The target is an NR LBD domain-containing protein from Strongyloidea.

Target sequence: MLDQLLKPMREMQIDITEFAAFKTIFFLNPDADDVTSASKQTLSEGRSSVTNALYRYMLRKREAEEAGDRFGRLLLLGTVLATMAVEMKEAVLVADFFDQIKFTTFAKQLLFGIKQE

Starting binder sequence: MRRRRRSGDEEEDDELLARAIIASAKEEKALKKLVKKAAKTGNPKTIIQAMVSLILFAAQKSL

Predicted structure:
Amino acid sequence: MLDQLLKPMREMQIDITEFAAFKTIFFLNPDADDVTSASKQTLSEGRSSVTNALYRYMLRKREAEEAGDRFGRLLLLGTVLATMAVEMKEAVLVADFFDQIKFTTFAKQLLFGIKQE
Amino acid sequence: MRRRRRSGDEEEDDELLARAIIASAKEEKALKKLVKKAAKTGNPKTIIQAMVSLILFAAQKSL
């Protein structure tokens, strides 16, 4: 399941900066249904700033053609992420329908299992 | 006329990217809050946001 995202990211050798920028761009979504008109401008400007910073970051390390290809490939992984999120939500809702404890346990394992204790 | 300044733009980019890295590293608390909200409300959009955050958190740990 995560291999759809991890495999291409590892092949590209995505670094911490690029991964963090990718997450930020994805979360700053001015086109979300519950975003007010007043918030759309701010989110759009923020996403554009990070998107441009990411592209210029890639250009500092690579020739323009390679940086352009890398930039496009990383952003297209946003569609993979969106699809995975929908599939995962549907799977969790099916599991919750049969056993409500499973959703809480799943989330707890991901959130609290990263703590030492 | 609205071209990016050579030196100033690079400093702004570096600052912005550094903030993204810091926010990414502190995501665990926000994720717990978002997961709790999704479970409490059952709101489909909140659930999707929680799933995105869980996927990215797991991916970050695996990279």

All structures and outcomes here are computational predictions, and none has been tested experimentally.

The first mutant combines E28Y, at a binder position with no steady contact, and L56I, where the leucine rests against target Phe19, Phe22, Lys23, Phe27 and Leu81. It is expected to be a far weaker binder than the starting design, which remains the running best. No reliable pose emerges. Isoleucine, which branches close to the backbone, may fit this aromatic pocket poorly, although the tyrosine could also be responsible.

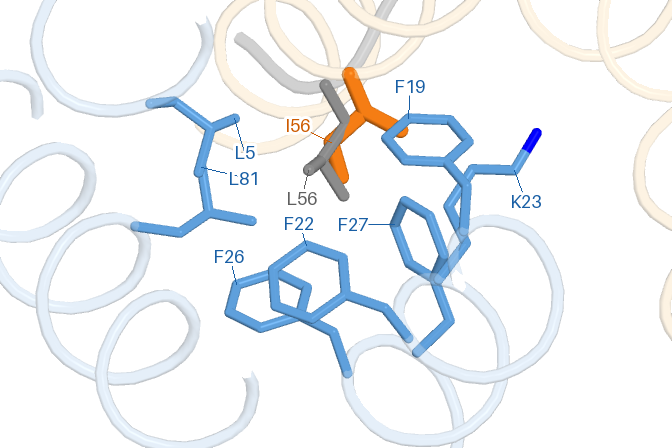
L56I among target Phe19, Phe22, Lys23, Phe27 and Leu81, with the old side chain gray, the new one orange and target residues blue. Here and below, any dashes link polar atoms that lie close in one sampled model; the description keeps to bonds found in a majority of the models.

V35F and I55M alter a valine touching target Ala107 and an isoleucine lying against target Leu81, Met84, Ala85 and Met88. The mutant underperforms in silico. Binder Phe35 meets target Leu111 instead, Met55 keeps only the target methionines, and Ala39 leaves target Phe103. The longer side chains may disturb a close fit.

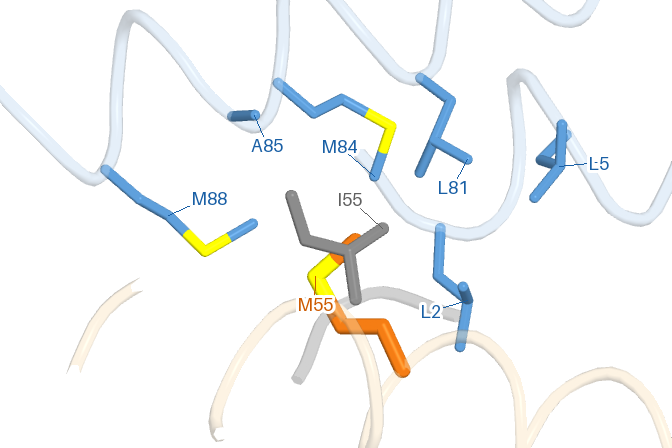
I55M beside target Leu81, Met84, Ala85 and Met88.

I21Y replaces an isoleucine seated on target Ile16, Thr17 and Ala20, while F57V changes a residue without steady contact. The result is a poorer predicted binder. The pose shifts and the tyrosine retains only target Ile16, suggesting that the ring is too bulky there.

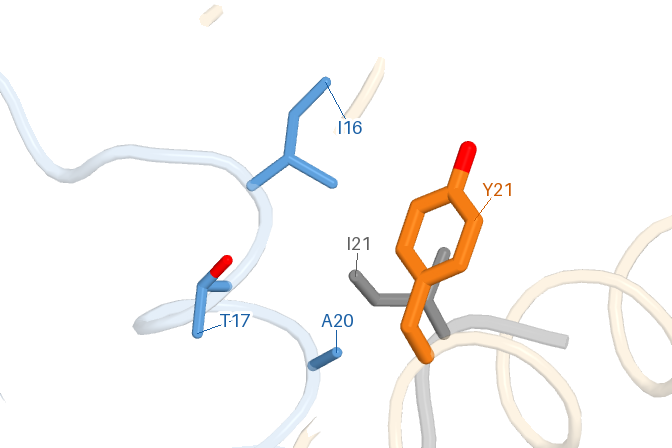
I21Y with target Ile16, Thr17 and Ala20.

D9R and K37E reverse charges on the binder's first helix, where neither original residue steadily touches the target. Together they are predicted to stabilize the complex, and the mutant becomes the running best. Binder Arg9 lies against target Arg56 despite their like charges, Glu37 makes no steady contact, and Glu10 and Ile48 gain packing on target Arg60 and Val86, respectively. The added packing may outweigh the repulsion, but neither replacement can be credited alone.

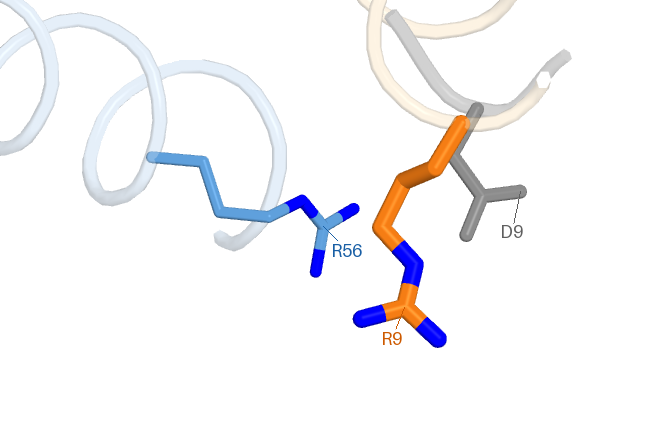
D9R next to target Arg56.

V35I and P44A change a valine that grazes target Phe103 and Ala107 and a proline that grazes target Lys89. This mutant is predicted to bind more weakly. The isoleucine settles on target Ala107, the alanine stays marginal, and binder Ile48 loses target Val86. Such small changes offer no clear explanation.

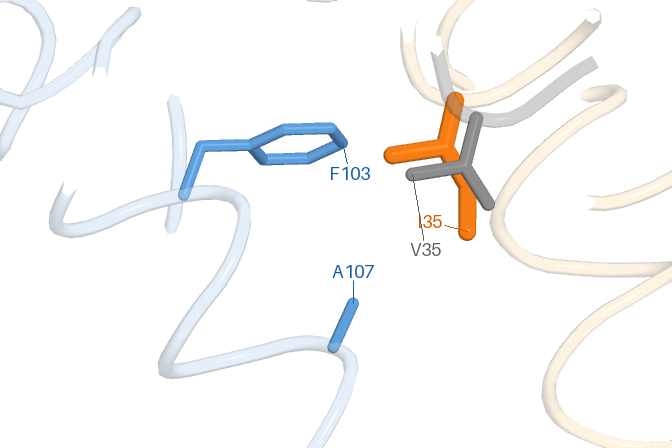
V35I near target Phe103 and Ala107.

In the next mutant, L16N replaces a leucine on target Ser49 and Val50, and M51W a methionine among target Ala85, Met88, Lys89 and Phe103. The pair is predicted to destabilize the complex. The asparagine hydrogen-bonds to target Ser49, while the tryptophan contacts target Met1, Met84, Met88, Leu110 and Ile114 in a shifted pose. The large ring may displace the binder, and the asparagine gives up nonpolar packing.

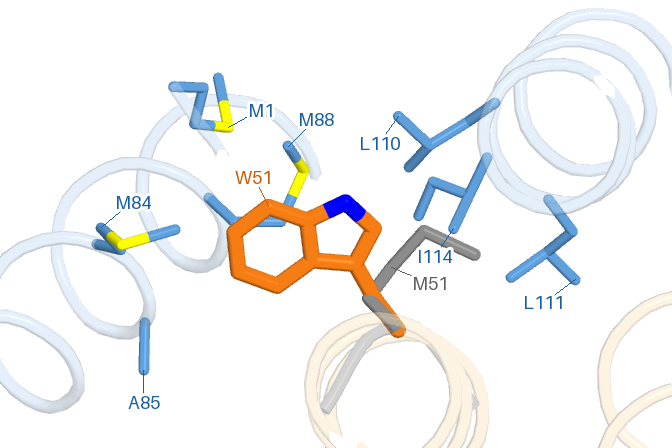
M51W with target Met1, Met84, Met88, Leu110 and Ile114, the old binder laid onto the new pose.

D13V and E27D alter acidic residues that form salt bridges with target Arg56 and Lys23 and touch target Ala53 and Phe27, respectively. The mutant is a far poorer predicted binder, and it cannot be placed with confidence. Valine cannot pair with a charge and aspartate has less reach than glutamate, so both bridges may be compromised.

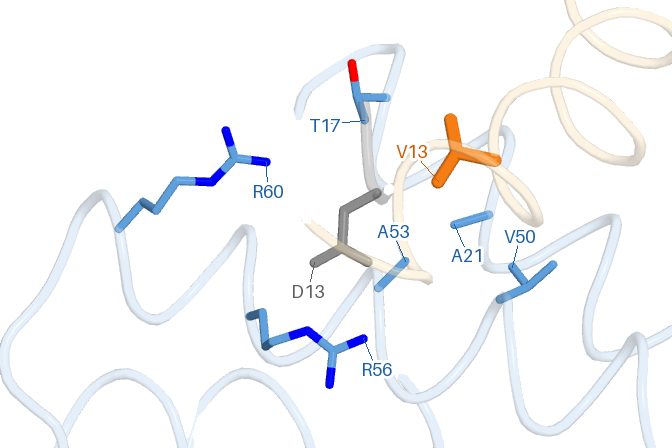
D13V near target Ala53, Arg56 and Arg60, the mutant laid onto the earlier design's pose.

E10F replaces a glutamate paired with target Arg60, and Q60D a glutamine resting on target Phe19. A weaker binder is expected. Binder Phe10 touches the arginine without a salt bridge, while Asp60 keeps its packing and gains a bridge to target Lys23. That gain seemingly fails to offset the lost pairing and the departure of binder Val52 from target Phe26 and Phe27.

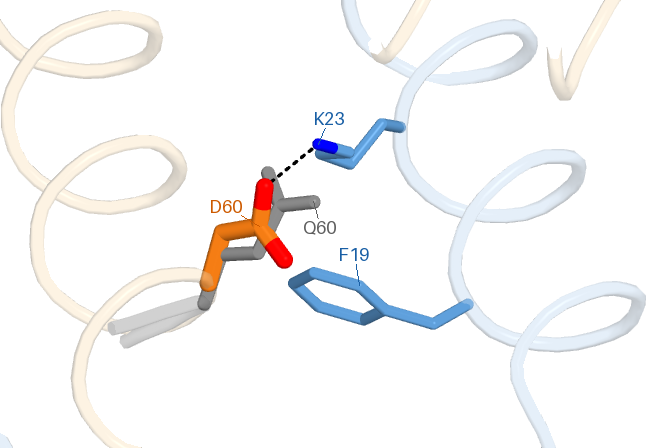
Q60D with target Phe19 and Lys23.

E28Q and L31F change a glutamate that brushes target Lys23 and a leucine in contact with target Leu111. In silico, the mutant underperforms the running best. Neither new residue holds a steady contact, and binder Leu54 loses target Ala107 and Leu111, so the ring may loosen the neighbouring packing.

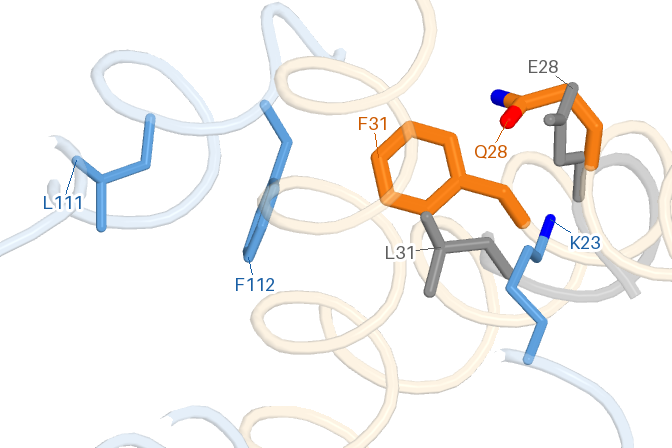
L31F and E28Q near target Lys23, Leu111 and Phe112.

E10I again replaces the partner of target Arg60, this time alongside K45E, at a lysine on the fringe of target Asp33 and Asp34. Binding is predicted to be much weaker. The isoleucine only skims the arginine, and the new glutamate has no steady contact. Removing a salt bridge while placing negative charge near aspartates plausibly harms both sites.

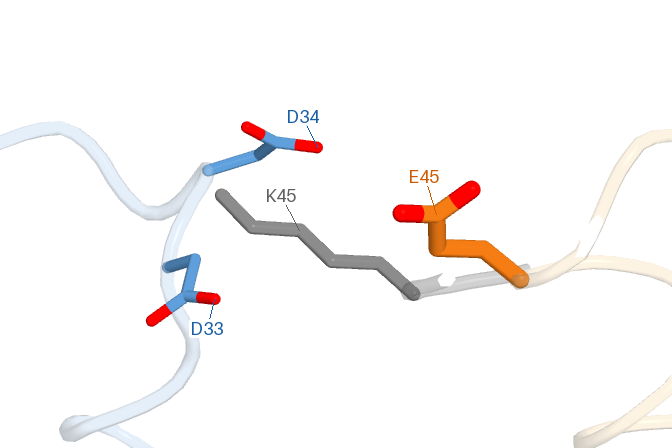
K45E near target Asp33 and Asp34.

A58L enlarges an alanine touching target Leu2, and L63F the terminal leucine, which lies on target Leu6, Met9 and Phe19. These replacements are predicted to destabilize the complex severely. Both keep their partners and the phenylalanine adds target Ile14, but binder Leu31, Ile48 and Leu54 lose contacts elsewhere. Extra bulk at this end may lever the binder out of its seat.

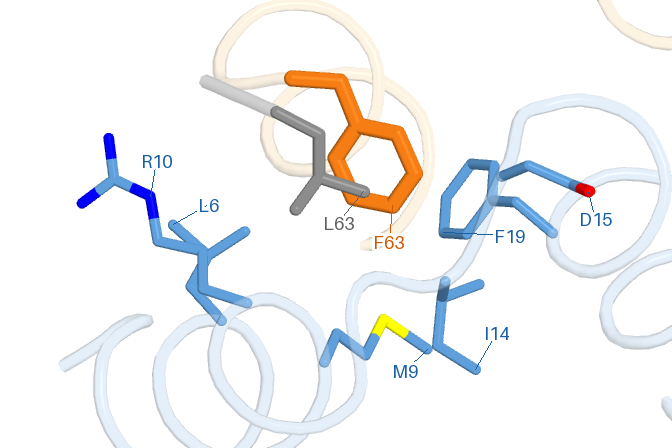
L63F among target Leu6, Met9, Ile14 and Phe19.

L16I reshapes the leucine on target Ser49 and Val50, while A59I enlarges an alanine on target Leu6 and Phe19. The mutant outperforms the running best in silico and takes its place. Binder Ile16 adds target Ala53, and Ile59 keeps target Phe19 while exchanging Leu6 for Leu5. Fuller nonpolar packing at either site may compensate for contacts lost by binder Ile47, Ile48 and Met51.

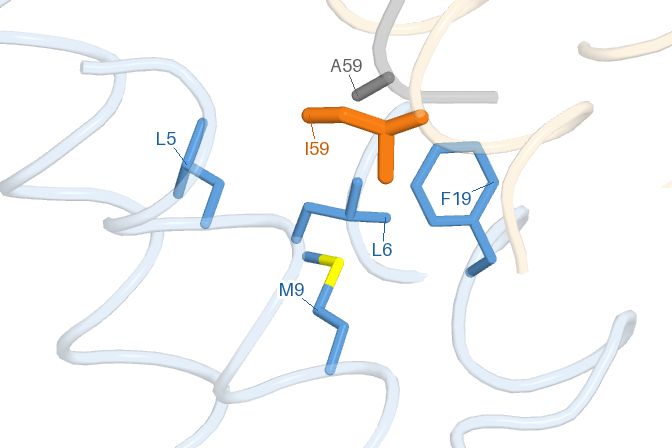
A59I beside target Leu5, Leu6 and Phe19.

A23L changes an alanine with no steady contact, and Q60S shortens the glutamine on target Phe19. This mutant is predicted to bind more tightly and becomes the running best. The leucine remains off the interface, the serine keeps target Phe19, and binder Ser24 gains a backbone hydrogen bond with target Lys23. That bond also appears in the E28Q and L31F mutant, so the contacts leave the gain largely unexplained.

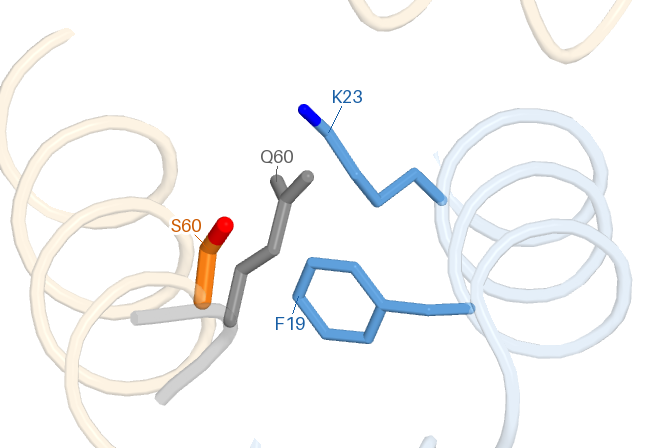
Q60S with target Phe19 and Lys23.

D13E and K45R preserve charge at residues that form salt bridges with target Arg56 and Asp34, respectively. The mutant is a poorer predicted binder. Binder Glu13 now pairs with target Arg60, which loses its bridge to binder Glu10, and Arg45 touches target Asp34 without a bridge. Side-chain geometry appears to matter as well as charge.

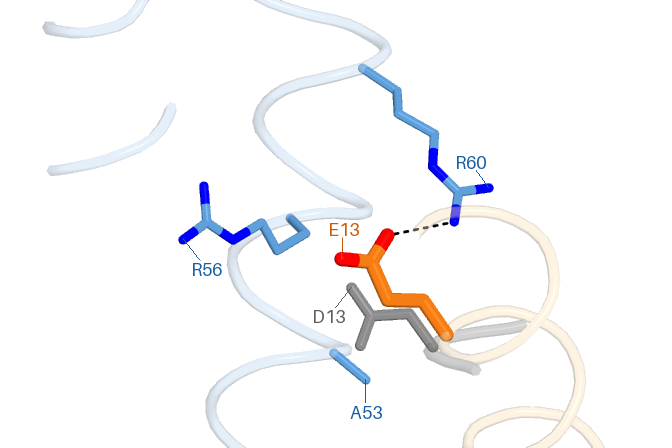
D13E with target Ala53, Arg56 and Arg60.

E27M replaces the glutamate that pairs with target Lys23 and touches Phe27, and P44L a proline now without steady contact. The combination underperforms in silico. The methionine keeps both neighbours, binder Glu28 takes over the salt bridge, and the leucine reaches target Lys89, Val92 and Leu93. However, binder Val35, Ala38 and Ala39 all leave target Phe103, which may cost more than the new contacts supply.

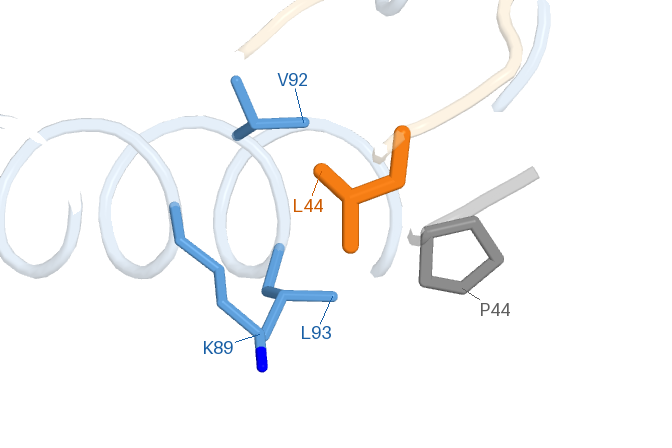
P44L near target Lys89, Val92 and Leu93.

P44L is then paired with V52Q, at a valine resting on target Phe26 and Phe27. This is expected to be a much weaker binder. The leucine only brushes target Leu93, while the glutamine leaves the aromatic rings for target Leu81 and Ala85. A polar amide is probably ill suited to this hydrophobic patch.

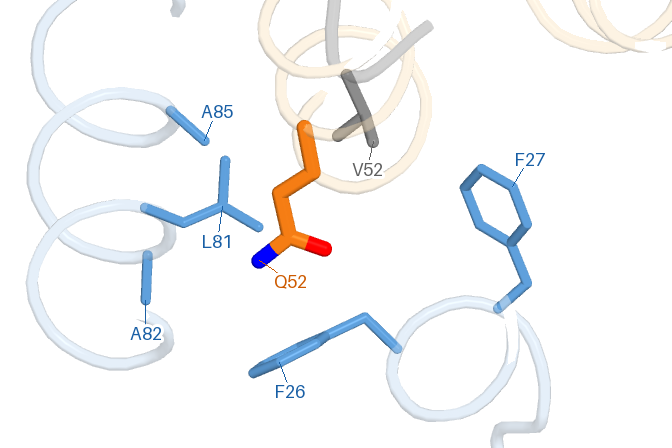
V52Q among target Phe26, Phe27, Leu81 and Ala85.

S24D replaces a serine that touches target Ala20 and hydrogen-bonds to target Lys23, and I48V trims an isoleucine on target Lys89. The predicted destabilization of the complex is large. The aspartate trades the hydrogen bonds and the alanine contact for a salt bridge with the lysine, while the valine adds target Ala85. Position 24 may suit a small neutral residue, though the valine's share is unresolved.

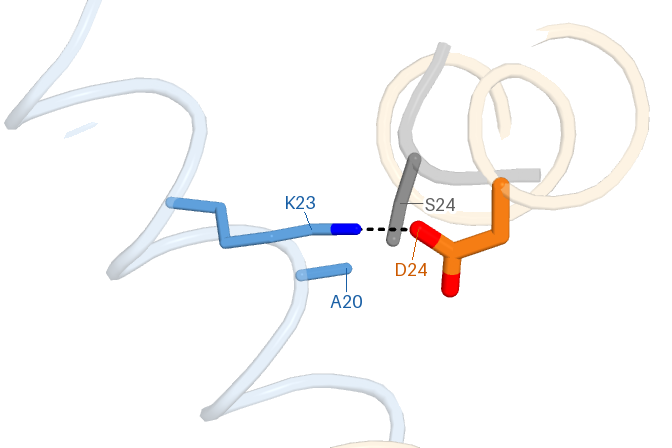
S24D beside target Ala20 and Lys23.

K32L changes a lysine without steady contact, and A39I an alanine on target Phe103. Predicted binding is essentially unchanged, and the running best is kept. The leucine stays off the interface, while the isoleucine retains target Phe103 and adds Thr104 and a backbone hydrogen bond with Gln100. This edge seems to tolerate bulk without rewarding it.

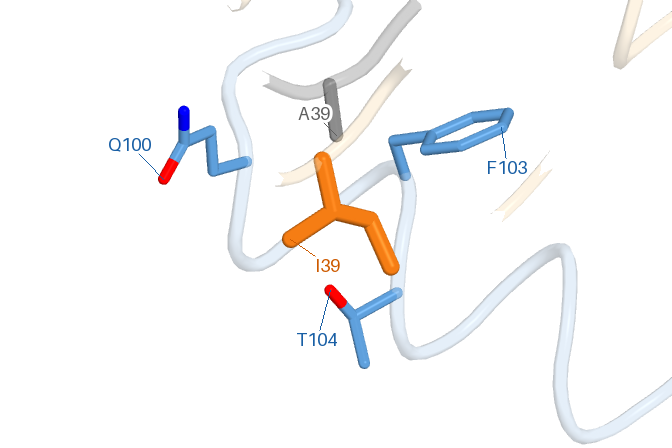
A39I with target Gln100, Phe103 and Thr104.

V52Q, again replacing the valine on target Phe26 and Phe27, is combined with S62A, at a serine that touches target Leu6 and makes a backbone hydrogen bond with Arg10. The mutant is predicted to bind more weakly. The alanine preserves both interactions, whereas the glutamine again moves to target Leu81 and Ala85, and binder Ser24 and Glu27 lose contacts. This repeated pattern points to the glutamine as the likelier cause.

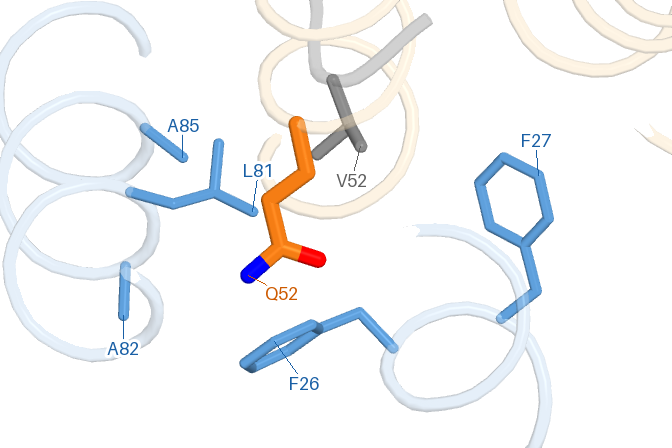
V52Q with target Phe26, Phe27, Leu81 and Ala85.

The best design overall carries D9R, K37E, L16I, A59I, A23L and Q60S. It has a confidently modelled interface and is a far better predicted binder than the starting design.

Final sequence: MRRRRRSGREEEDDEILARAIILSAKEEKALKKLVKEAAKTGNPKTIIQAMVSLILFAISKSL

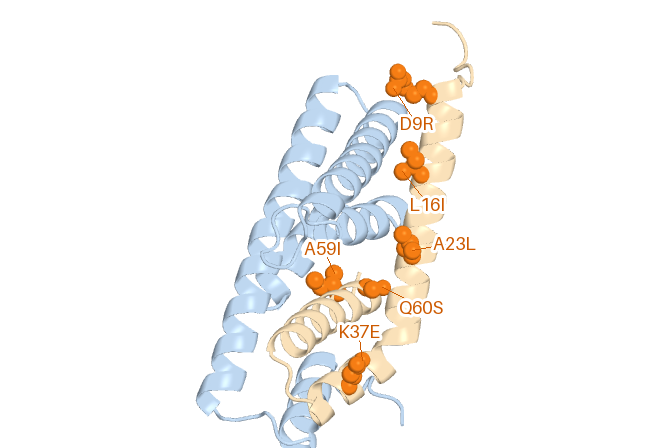
The final complex, with the target pale blue, the binder pale orange and the side chains that differ from the start as orange spheres.

For this target, the predictions favor closely fitted nonpolar side chains along the binder's second helix and tail. Met51 meets target Met88 and Phe103, Val52 and Leu56 cover the aromatic patch formed by target Phe19, Phe26 and Phe27, and Leu54 and Ile55 lie on target Leu111 and Met88, respectively. Binder Ile59 and Leu63 extend this packing toward target Leu5, Leu6 and Met9, with a small serine at position 60. On the first helix, aliphatic residues suit positions 16, 17 and 21, and Val35, Ala38 and Ala39 gather around target Phe103.

The favored polar residues have the right length as well as the right charge: binder Asp13 for target Arg56, Glu10 and Asp14 for target Arg60, Ser24 and Glu27 for target Lys23, and Lys45 for target Asp34. Because every replacement is tested with a partner, individual preferences remain inferences. With that caveat, the predictions disfavor aromatic rings at binder positions 21, 31, 35, 51 and 63, polar amides at 16 and 52, and replacements that disturb the existing salt bridges, even when they add contacts elsewhere.